How do you cover an oily protein surface that is interrupted by acids and hydrogen-bonding groups? That is the problem posed by this site on a DUF5678 domain-containing protein from a Cloacimonadota bacterium. Burying nonpolar side chains is generally favorable, but any polar group buried with them loses its water and needs a new partner.

The target sequence: MEPSCEKFLRSIEDTKWVIQNLDSIKKKFKGKFIAVLNRKVIAHHKNIESLMSEVESKFPDDVEFITTEFIGLKEIKVIL

The starting design, a 79-residue minibinder: DDDDEEMSKKELFKDLLLNIIYDVLKNIRILFYILAQIYKKSSKDDEEKEEAIEILEQAIEHMVNKVELQIKTMKNQLN

Computed backbone of the complex, before any changes:
């Protein structure tokens, strides 16, 4: 499997991880955008531009494969 | 105070929309990469080609579902 395909599959699993752990993630990051890599929150900010700047700085080779999510006040769950 | 609330909702809408746009752009790049891999493999190994097609199907499903979730989130957070 090509490395970029593996990184993309990892990003799918990271999205699933956020959904599966949403209650605990909400307690820490309510009202923020988060970036997730390897089932860990690696950055968080109130605005997406600051989040993406930090992600690009810390993980320049992985930016396209890092899951970003807004953690809202009210939850809408979609099972992937 | 009222101006602050209106500005906050306008800024949140902008941020949510930009997040969707960033995701769509990433999705386009990833899809072209996967399609290139399928094309590259189509003359070499049927088993690797089949695996790449399965990844493409997973990618499309995931990308569509995530954009739908982001749109629902935007509607929810602004109402």
């Amino acid at each position: 499997m090509e490395p970029s395909c593996e990184k993309f599959l990892r990003s799918i699993e990271d999205t699933k991880w956020v959904i599966q752990n949403l209650d605990s993630i909400k307690k820490k990051f309510k009202g923020k955008f988060i970036a997730v890599l390897n089932r860990k929150v690696i950055a968080h900010h109130k605005n997406i531009e600051s989040l993406m700047s930090e992600v690009e700085s810390k993980f320049p080779d992985d930016v396209e494969f890092i899951t970003t999510e807004f953690i809202g006040l009210k939850e809408i769950k979609v099972i992937l | 105070d009222d101006d602050d609330e209106e500005m906050s909702k306008k800024e949140l809408f902008k941020d949510l929309l930009l997040n969707i746009i960033y995701d769509v752009l990433k999705n386009i790049r990833i899809l072209f990469y996967i399609l290139a891999q399928i094309y590259k493999k189509s003359s070499k190994d049927d088993e690797e080609k089949e695996e790449a097609i399965e990844i493409l199907e997973q990618a499309i499903e995931h990308m569509v579902n995530k954009v739908e979730l982001q749109i629902k989130t935007m509607k929810n957070q602004l109402n």

Every structure and outcome here is computed, so each verdict reflects a prediction about the interface and not a laboratory measurement.

The binder meets the target with two helices. The first runs past the target's Phe70, Phe33, Ile48 and Met52 toward Glu64. The second lies against the target's Phe8 and Ile12 and reaches the loop around Lys74. Each variant is compared with the working design, the best one so far.

What happens with Q58L+A59Y? The variant ranks worse. In the working design, binder Gln58 grazes target Leu9, and binder Ala59 sits against target Phe8. The variant has no reliable predicted pose. A tyrosine may be too large for the alanine's space, though this pair alone cannot assign blame.

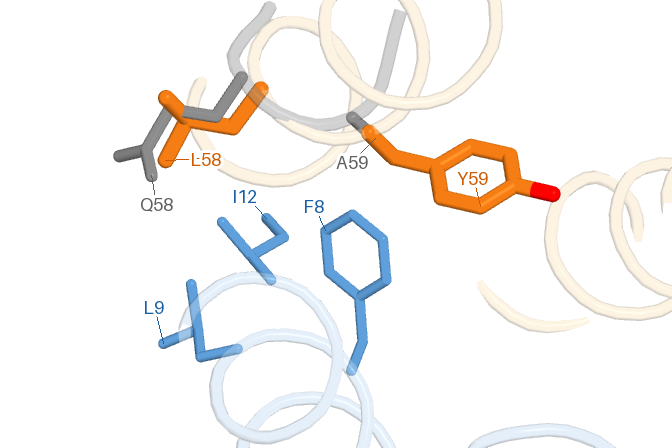
Q58L+A59Y beside target Phe8, Leu9 and Ile12, with old side chains in gray, new ones in orange and target residues in blue. Dashes in these pictures mark polar contacts in a single prediction; some don't hold up in repeat predictions, and the text doesn't count them.

How does K26R+K72V fare? It ranks about the same and is not kept. On the first helix, Arg26 preserves the lysine's contact with target Glu64 and its hydrogen bond to the target's Ile66 backbone, and adds one to target Thr68. Binder Arg29 also packs against that glutamate, while Val72 gives up a faint contact with target Ile76. The extra contacts bring no clear net benefit.

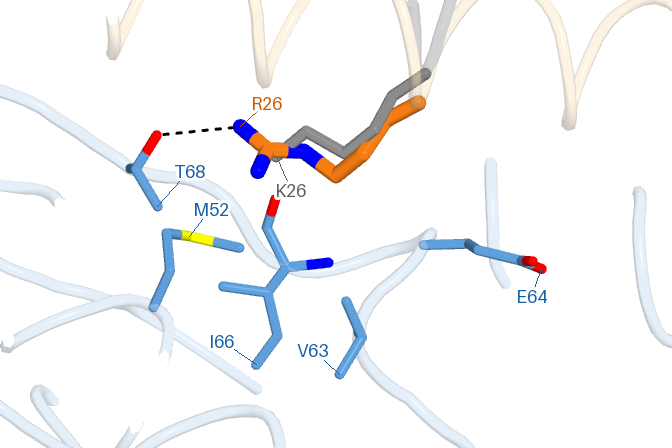
K26R with target Glu64, Ile66 and Thr68.

What about L16F+A59S+K66R+K72N? Computed binding goes down sharply, and the binder cannot be placed with confidence. Originally, binder Leu16 rests on target Phe33 and Phe70, Ala59 meets target Phe8, Lys66 forms a salt bridge with target Glu69, and Lys72 brushes target Ile76. Even modest changes in size or polarity could upset these contacts, but the culprit is unclear.

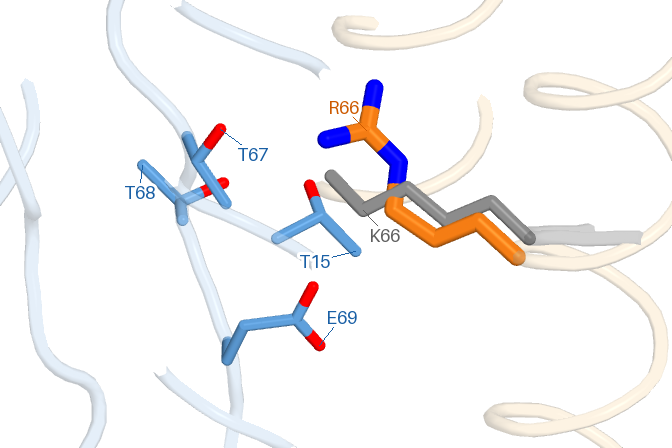
K66R, laid onto the earlier design's pose, near target Thr68 and Glu69.

Where does D15T+D23L+R29N+Y33W land? It ranks far worse, with no dependable pose. All four positions line the first helix: Asp15 lies against target Phe33, Asn47 and Ile48, Asp23 skims target Thr68, Arg29 pairs with target Glu64, and Tyr33 touches target Ser4. Neutral asparagine cannot replace the arginine's salt bridge, which is one possible cost among several.

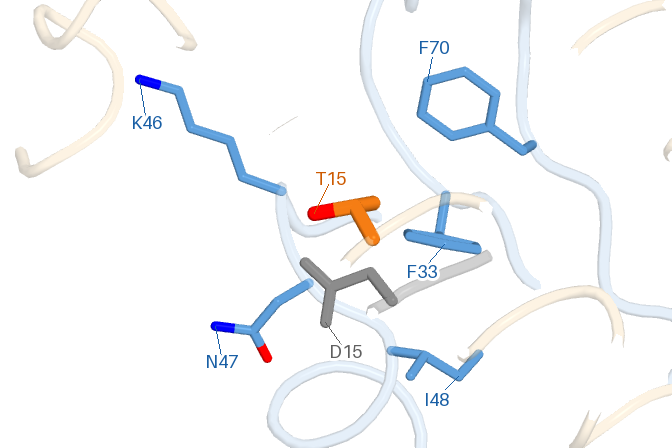
D15T among target Phe33, Asn47 and Ile48.

What does L16V+K66L do? It is predicted to diminish binding greatly, again leaving no trustworthy pose. Valine has less reach than leucine toward target Phe33 and Phe70, and leucine at binder position 66 has no charge to offer target Glu69. Either change could be responsible.

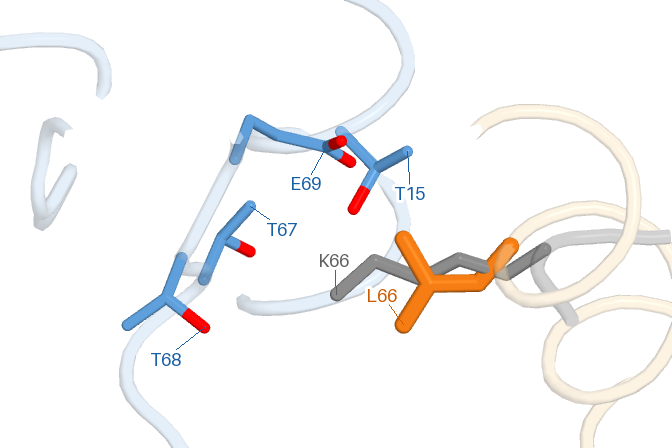
K66L near target Thr15, Thr68 and Glu69.

And K40S+E51L+K66S+Q77M? This variant ranks far worse, and its placement is uncertain. Binder Lys40 and Glu51 have no steady target contacts to lose, so suspicion falls on the other two. Serine removes the charge paired with target Glu69. Methionine lacks the amide of binder Gln77, a residue that lies against target Phe70 and Gly72 and hydrogen-bonds to the backbone of target Leu73 and Lys74.

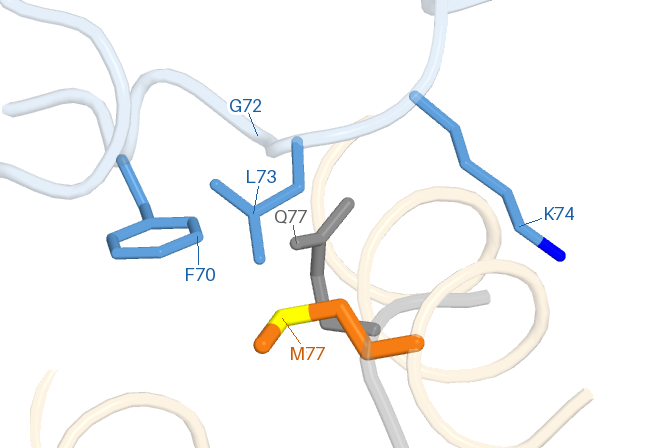
Q77M beside target Phe70, Gly72, Leu73 and Lys74.

What comes of Q37I alone? It ranks better and becomes the working design. Near the end of the first helix, Ile37 touches target Glu2, just as the glutamine does. The gains appear nearby: binder Tyr33 now hydrogen-bonds to target Glu64 and meets target Phe65, and binder Arg29 packs against the same glutamate. The isoleucine may help this stretch of helix settle onto the target.

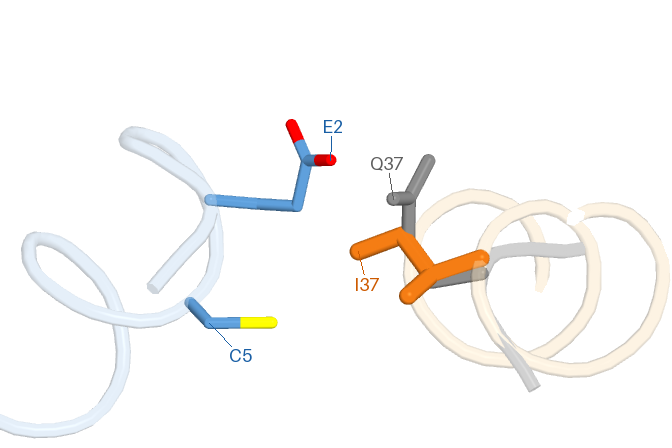
Q37I with target Glu2 and Cys5.

How does N19H+E48K compare? Computed binding goes up sharply, and both substitutions are carried forward. Binder His19 retains the asparagine's contacts with target Phe33 and Ile48 and its hydrogen bond to target Thr68. It adds packing against target Thr68 and Glu69 and a hydrogen bond to that threonine's backbone. Binder Asp23 also bonds to the threonine, although Arg29 loses its packing against target Glu64.

Binder Lys48 only grazes target Glu2, where the glutamate it replaces has no steady contact. Histidine therefore looks like the larger contributor, since its flat ring can both cover nonpolar surface and satisfy polar groups. Still, the charge reversal near an acid could help too.

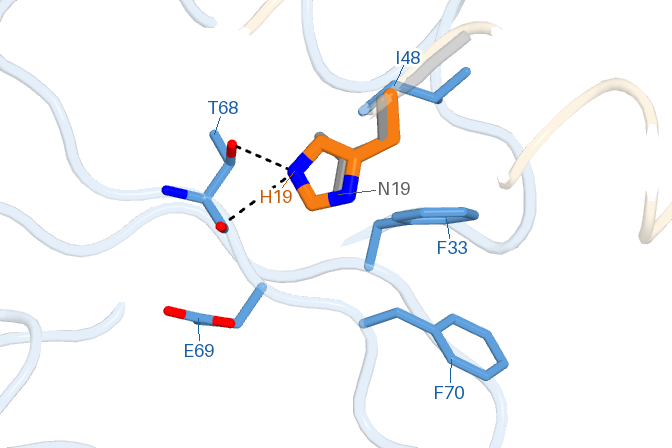
N19H among target Phe33, Ile48, Thr68 and Glu69.

What is the effect of E5R+K26F+Y33K+N76V? The set is expected to enhance affinity, and all four join the working design. Binder Phe26 trades the lysine's hydrogen bond to the target backbone for contact with target Met52 and Val63, natural partners for an aromatic ring, while still touching target Glu64. Binder Lys33 stays against target Ser4 and replaces the tyrosine's other contacts with a salt bridge to that glutamate, where binder Arg29 packs once more. Val76 keeps the contact with target Ile76 and adds target Lys74, while Arg5 has no steady partner. The credit belongs to the group.

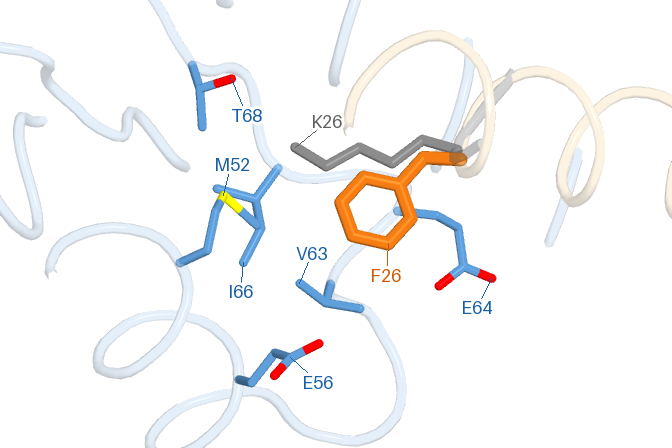
K26F beside target Met52, Val63 and Glu64.

What follows from I55V+L69K? Predicted binding is essentially unchanged, so the working design stands. Binder Ile55 contacts target Met1, Cys5, Phe8 and Leu9, of which the shorter valine keeps Cys5 and Leu9. Binder position 69 swaps packing against target Leu80 for a salt bridge with target Glu69. Elsewhere, binder Asp23 loses its bond to target Thr68, and Val76 its contact with target Ile76. Gains and losses may cancel.

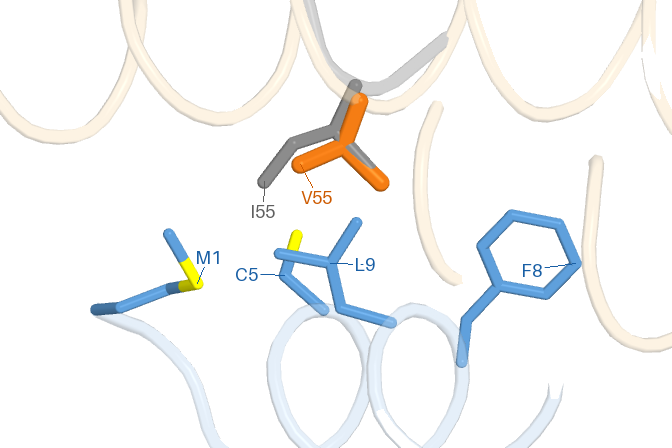
I55V with target Met1, Cys5, Phe8 and Leu9.

How about F32N+I55V? It too ranks about level and is set aside. Binder position 32 makes no steady target contact with either side chain, and Val55 again lets go of target Met1 and Phe8. The bond from Asp23 to target Thr68 and the salt bridge from Arg29 to target Glu64 also disappear, suggesting that neither is essential here.

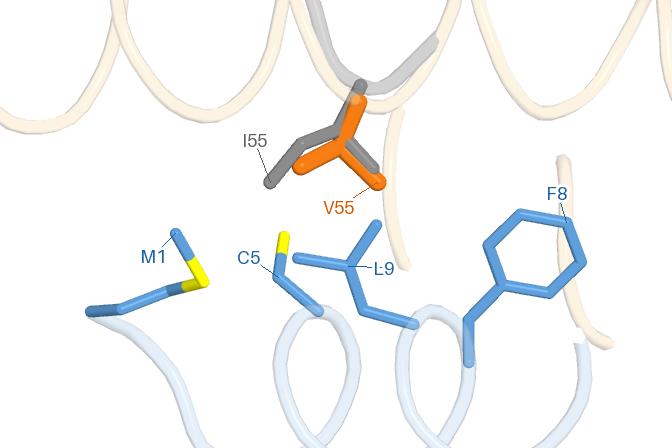
I55V in this variant, near target Met1, Cys5, Phe8 and Leu9.

Where does D15Q+R29K rank? About the same, and neither substitution is adopted. Binder Gln15 loses the aspartate's packing against target Ile48, but keeps the hydrogen bond to its backbone and the contacts with target Phe33 and Asn47. Lys29 reproduces the arginine's packing and salt bridge with target Glu64, so either positive side chain seems to serve.

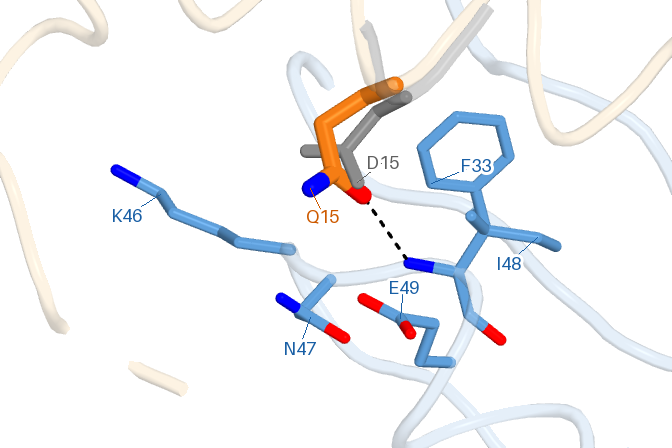
D15Q beside target Phe33, Asn47 and Ile48.

What does the pairing D15Q+I55V bring? Computed binding holds steady, and the working design stays. Both new side chains make the same reduced contacts as before. Binder Glu6 picks up target Leu73, while His19 loses its bond to the target's Thr68 backbone, so that bond alone is unlikely to explain the earlier gain with histidine.

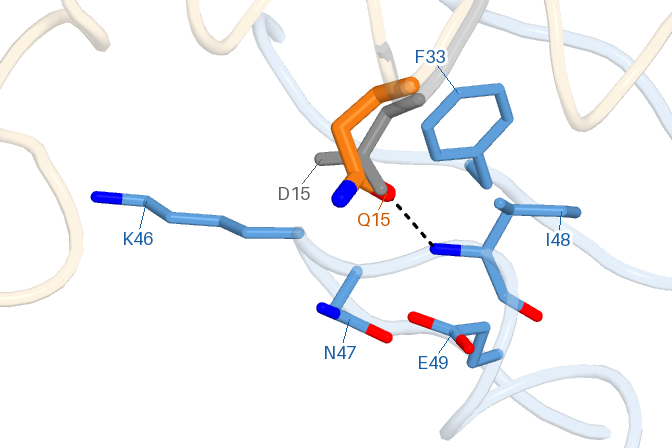
D15Q in this variant, with target Phe33, Asn47, Ile48 and Glu49.

How does D15W+K66T turn out? It is expected to reduce affinity greatly, and no credible pose emerges. Tryptophan may crowd the spot where binder Asp15 bonds to the target's Ile48 backbone. Threonine may be too short to replace binder Lys66, which in the working design now bonds to the target's Thr68 backbone. The two effects cannot be separated.

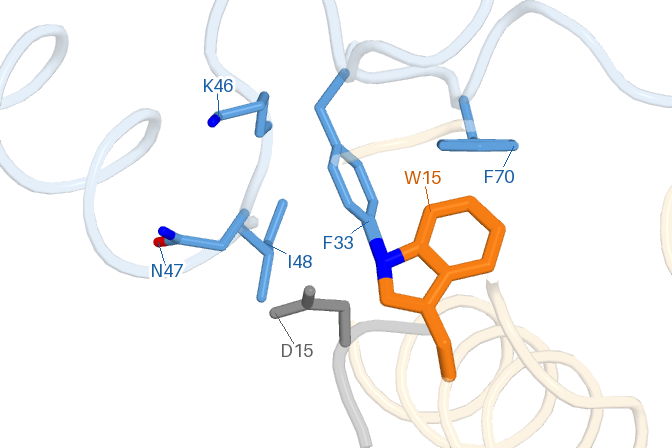
D15W among target Phe33, Asn47, Ile48 and Phe70.

What happens with H19V+Y22M+E51V+N79Y? The variant ranks far worse. Binder Val19 still touches target Phe33 and Ile48, but loses the packing against target Thr68 and Glu69 and all hydrogen bonding to that threonine. Met22 keeps the contacts with target Ile48 and Met52, Tyr79 keeps a backbone bond to target Lys74, and Val51 only brushes target Met1, which the glutamate packs against. Binder Leu18, Asp23 and Arg29 lose contacts as well. Removing histidine is the likeliest cause, though it is not tested alone.

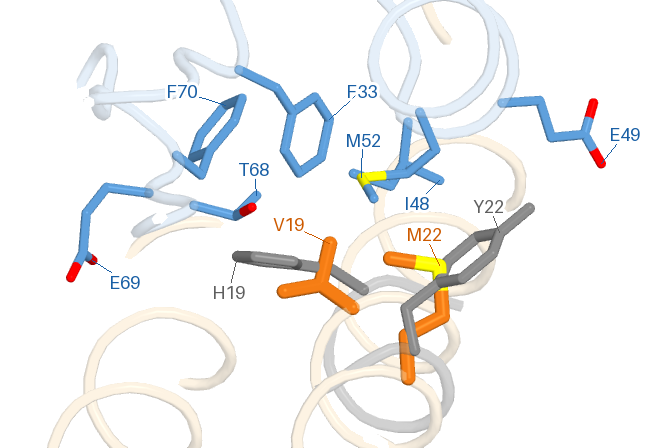
H19V+Y22M with target Phe33, Ile48, Met52, Thr68 and Glu69.

What does D15E do by itself? The ranking hardly moves, and the substitution is not retained. Like glutamine, binder Glu15 keeps the contacts with target Phe33 and Asn47 and the bond to the target's Ile48 backbone, but stops packing against that isoleucine. It also brings a negative charge close to target Glu49, with no evident net penalty.

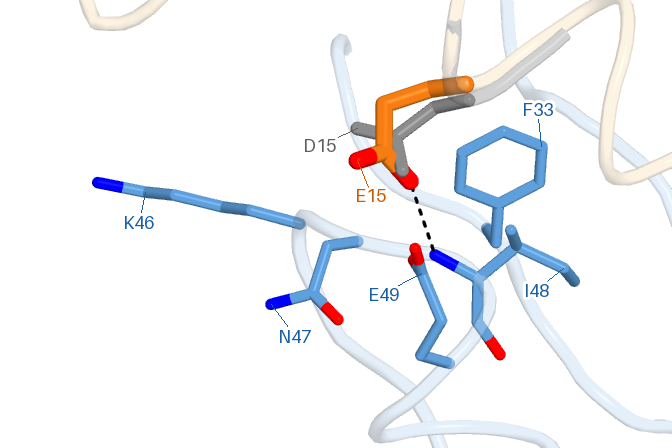
D15E near target Phe33, Asn47, Ile48 and Glu49.

How does S42K+Q58L fare? Predicted binding stays about level, leaving the working design in place. Binder loop position 42 has no steady target contact before or after. Leu58 packs against target Ile12, where the glutamine only skims target Phe8, Leu9 and Ile12, and binder Asp23 loses its bond to target Thr68. Tolerance of Q58L here points to A59Y as the trouble in Q58L+A59Y, although the surrounding design differs.

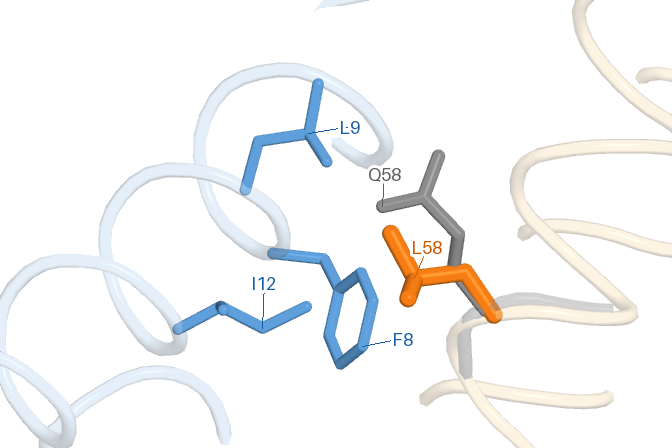
Q58L beside target Phe8, Leu9 and Ile12.

The best design overall carries E5R+N19H+K26F+Y33K+Q37I+E48K+N76V. It ranks far better than the start and has a confidently predicted interface.

Its sequence: DDDDREMSKKELFKDLLLHIIYDVLFNIRILFKILAIIYKKSSKDDEKKEEAIEILEQAIEHMVNKVELQIKTMKVQLN

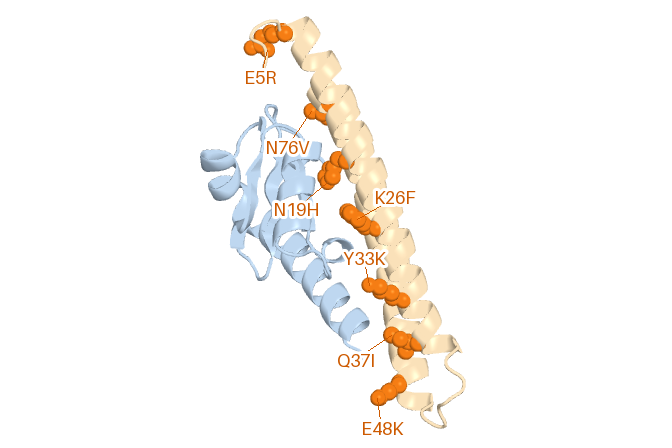
The whole final complex, with the target in pale blue, the binder in pale orange and side chains that differ from the start as orange spheres.

The predictions favor a binder that covers this target's nonpolar patches while supplying partners for the polar groups between them. The strongest case is at binder position 19, where histidine packs against target Phe33 and Ile48 and hydrogen-bonds to target Thr68. Isoleucine at binder position 37 is the only improvement shown in isolation. As parts of groups, the predictions also favor an aromatic ring at 26 against target Met52 and Val63, valine at 76 against the target loop, and lysines at 33 and 48, which in the final model pair with target Glu64 and Glu2.

Other binder positions appear more forgiving: aspartate, glutamate or glutamine at 15, arginine or lysine at 29, and isoleucine or valine at 55. The predictions favor keeping leucine at 16, a small alanine at 59, lysine at 66 and a hydrogen-bonding glutamine at 77, since every variant that alters one ranks worse, though always alongside other substitutions. With the same caveat, they argue against bulky rings at 15 and 59, and against side chains at 19, 66 and 77 that leave the target's polar groups without a partner.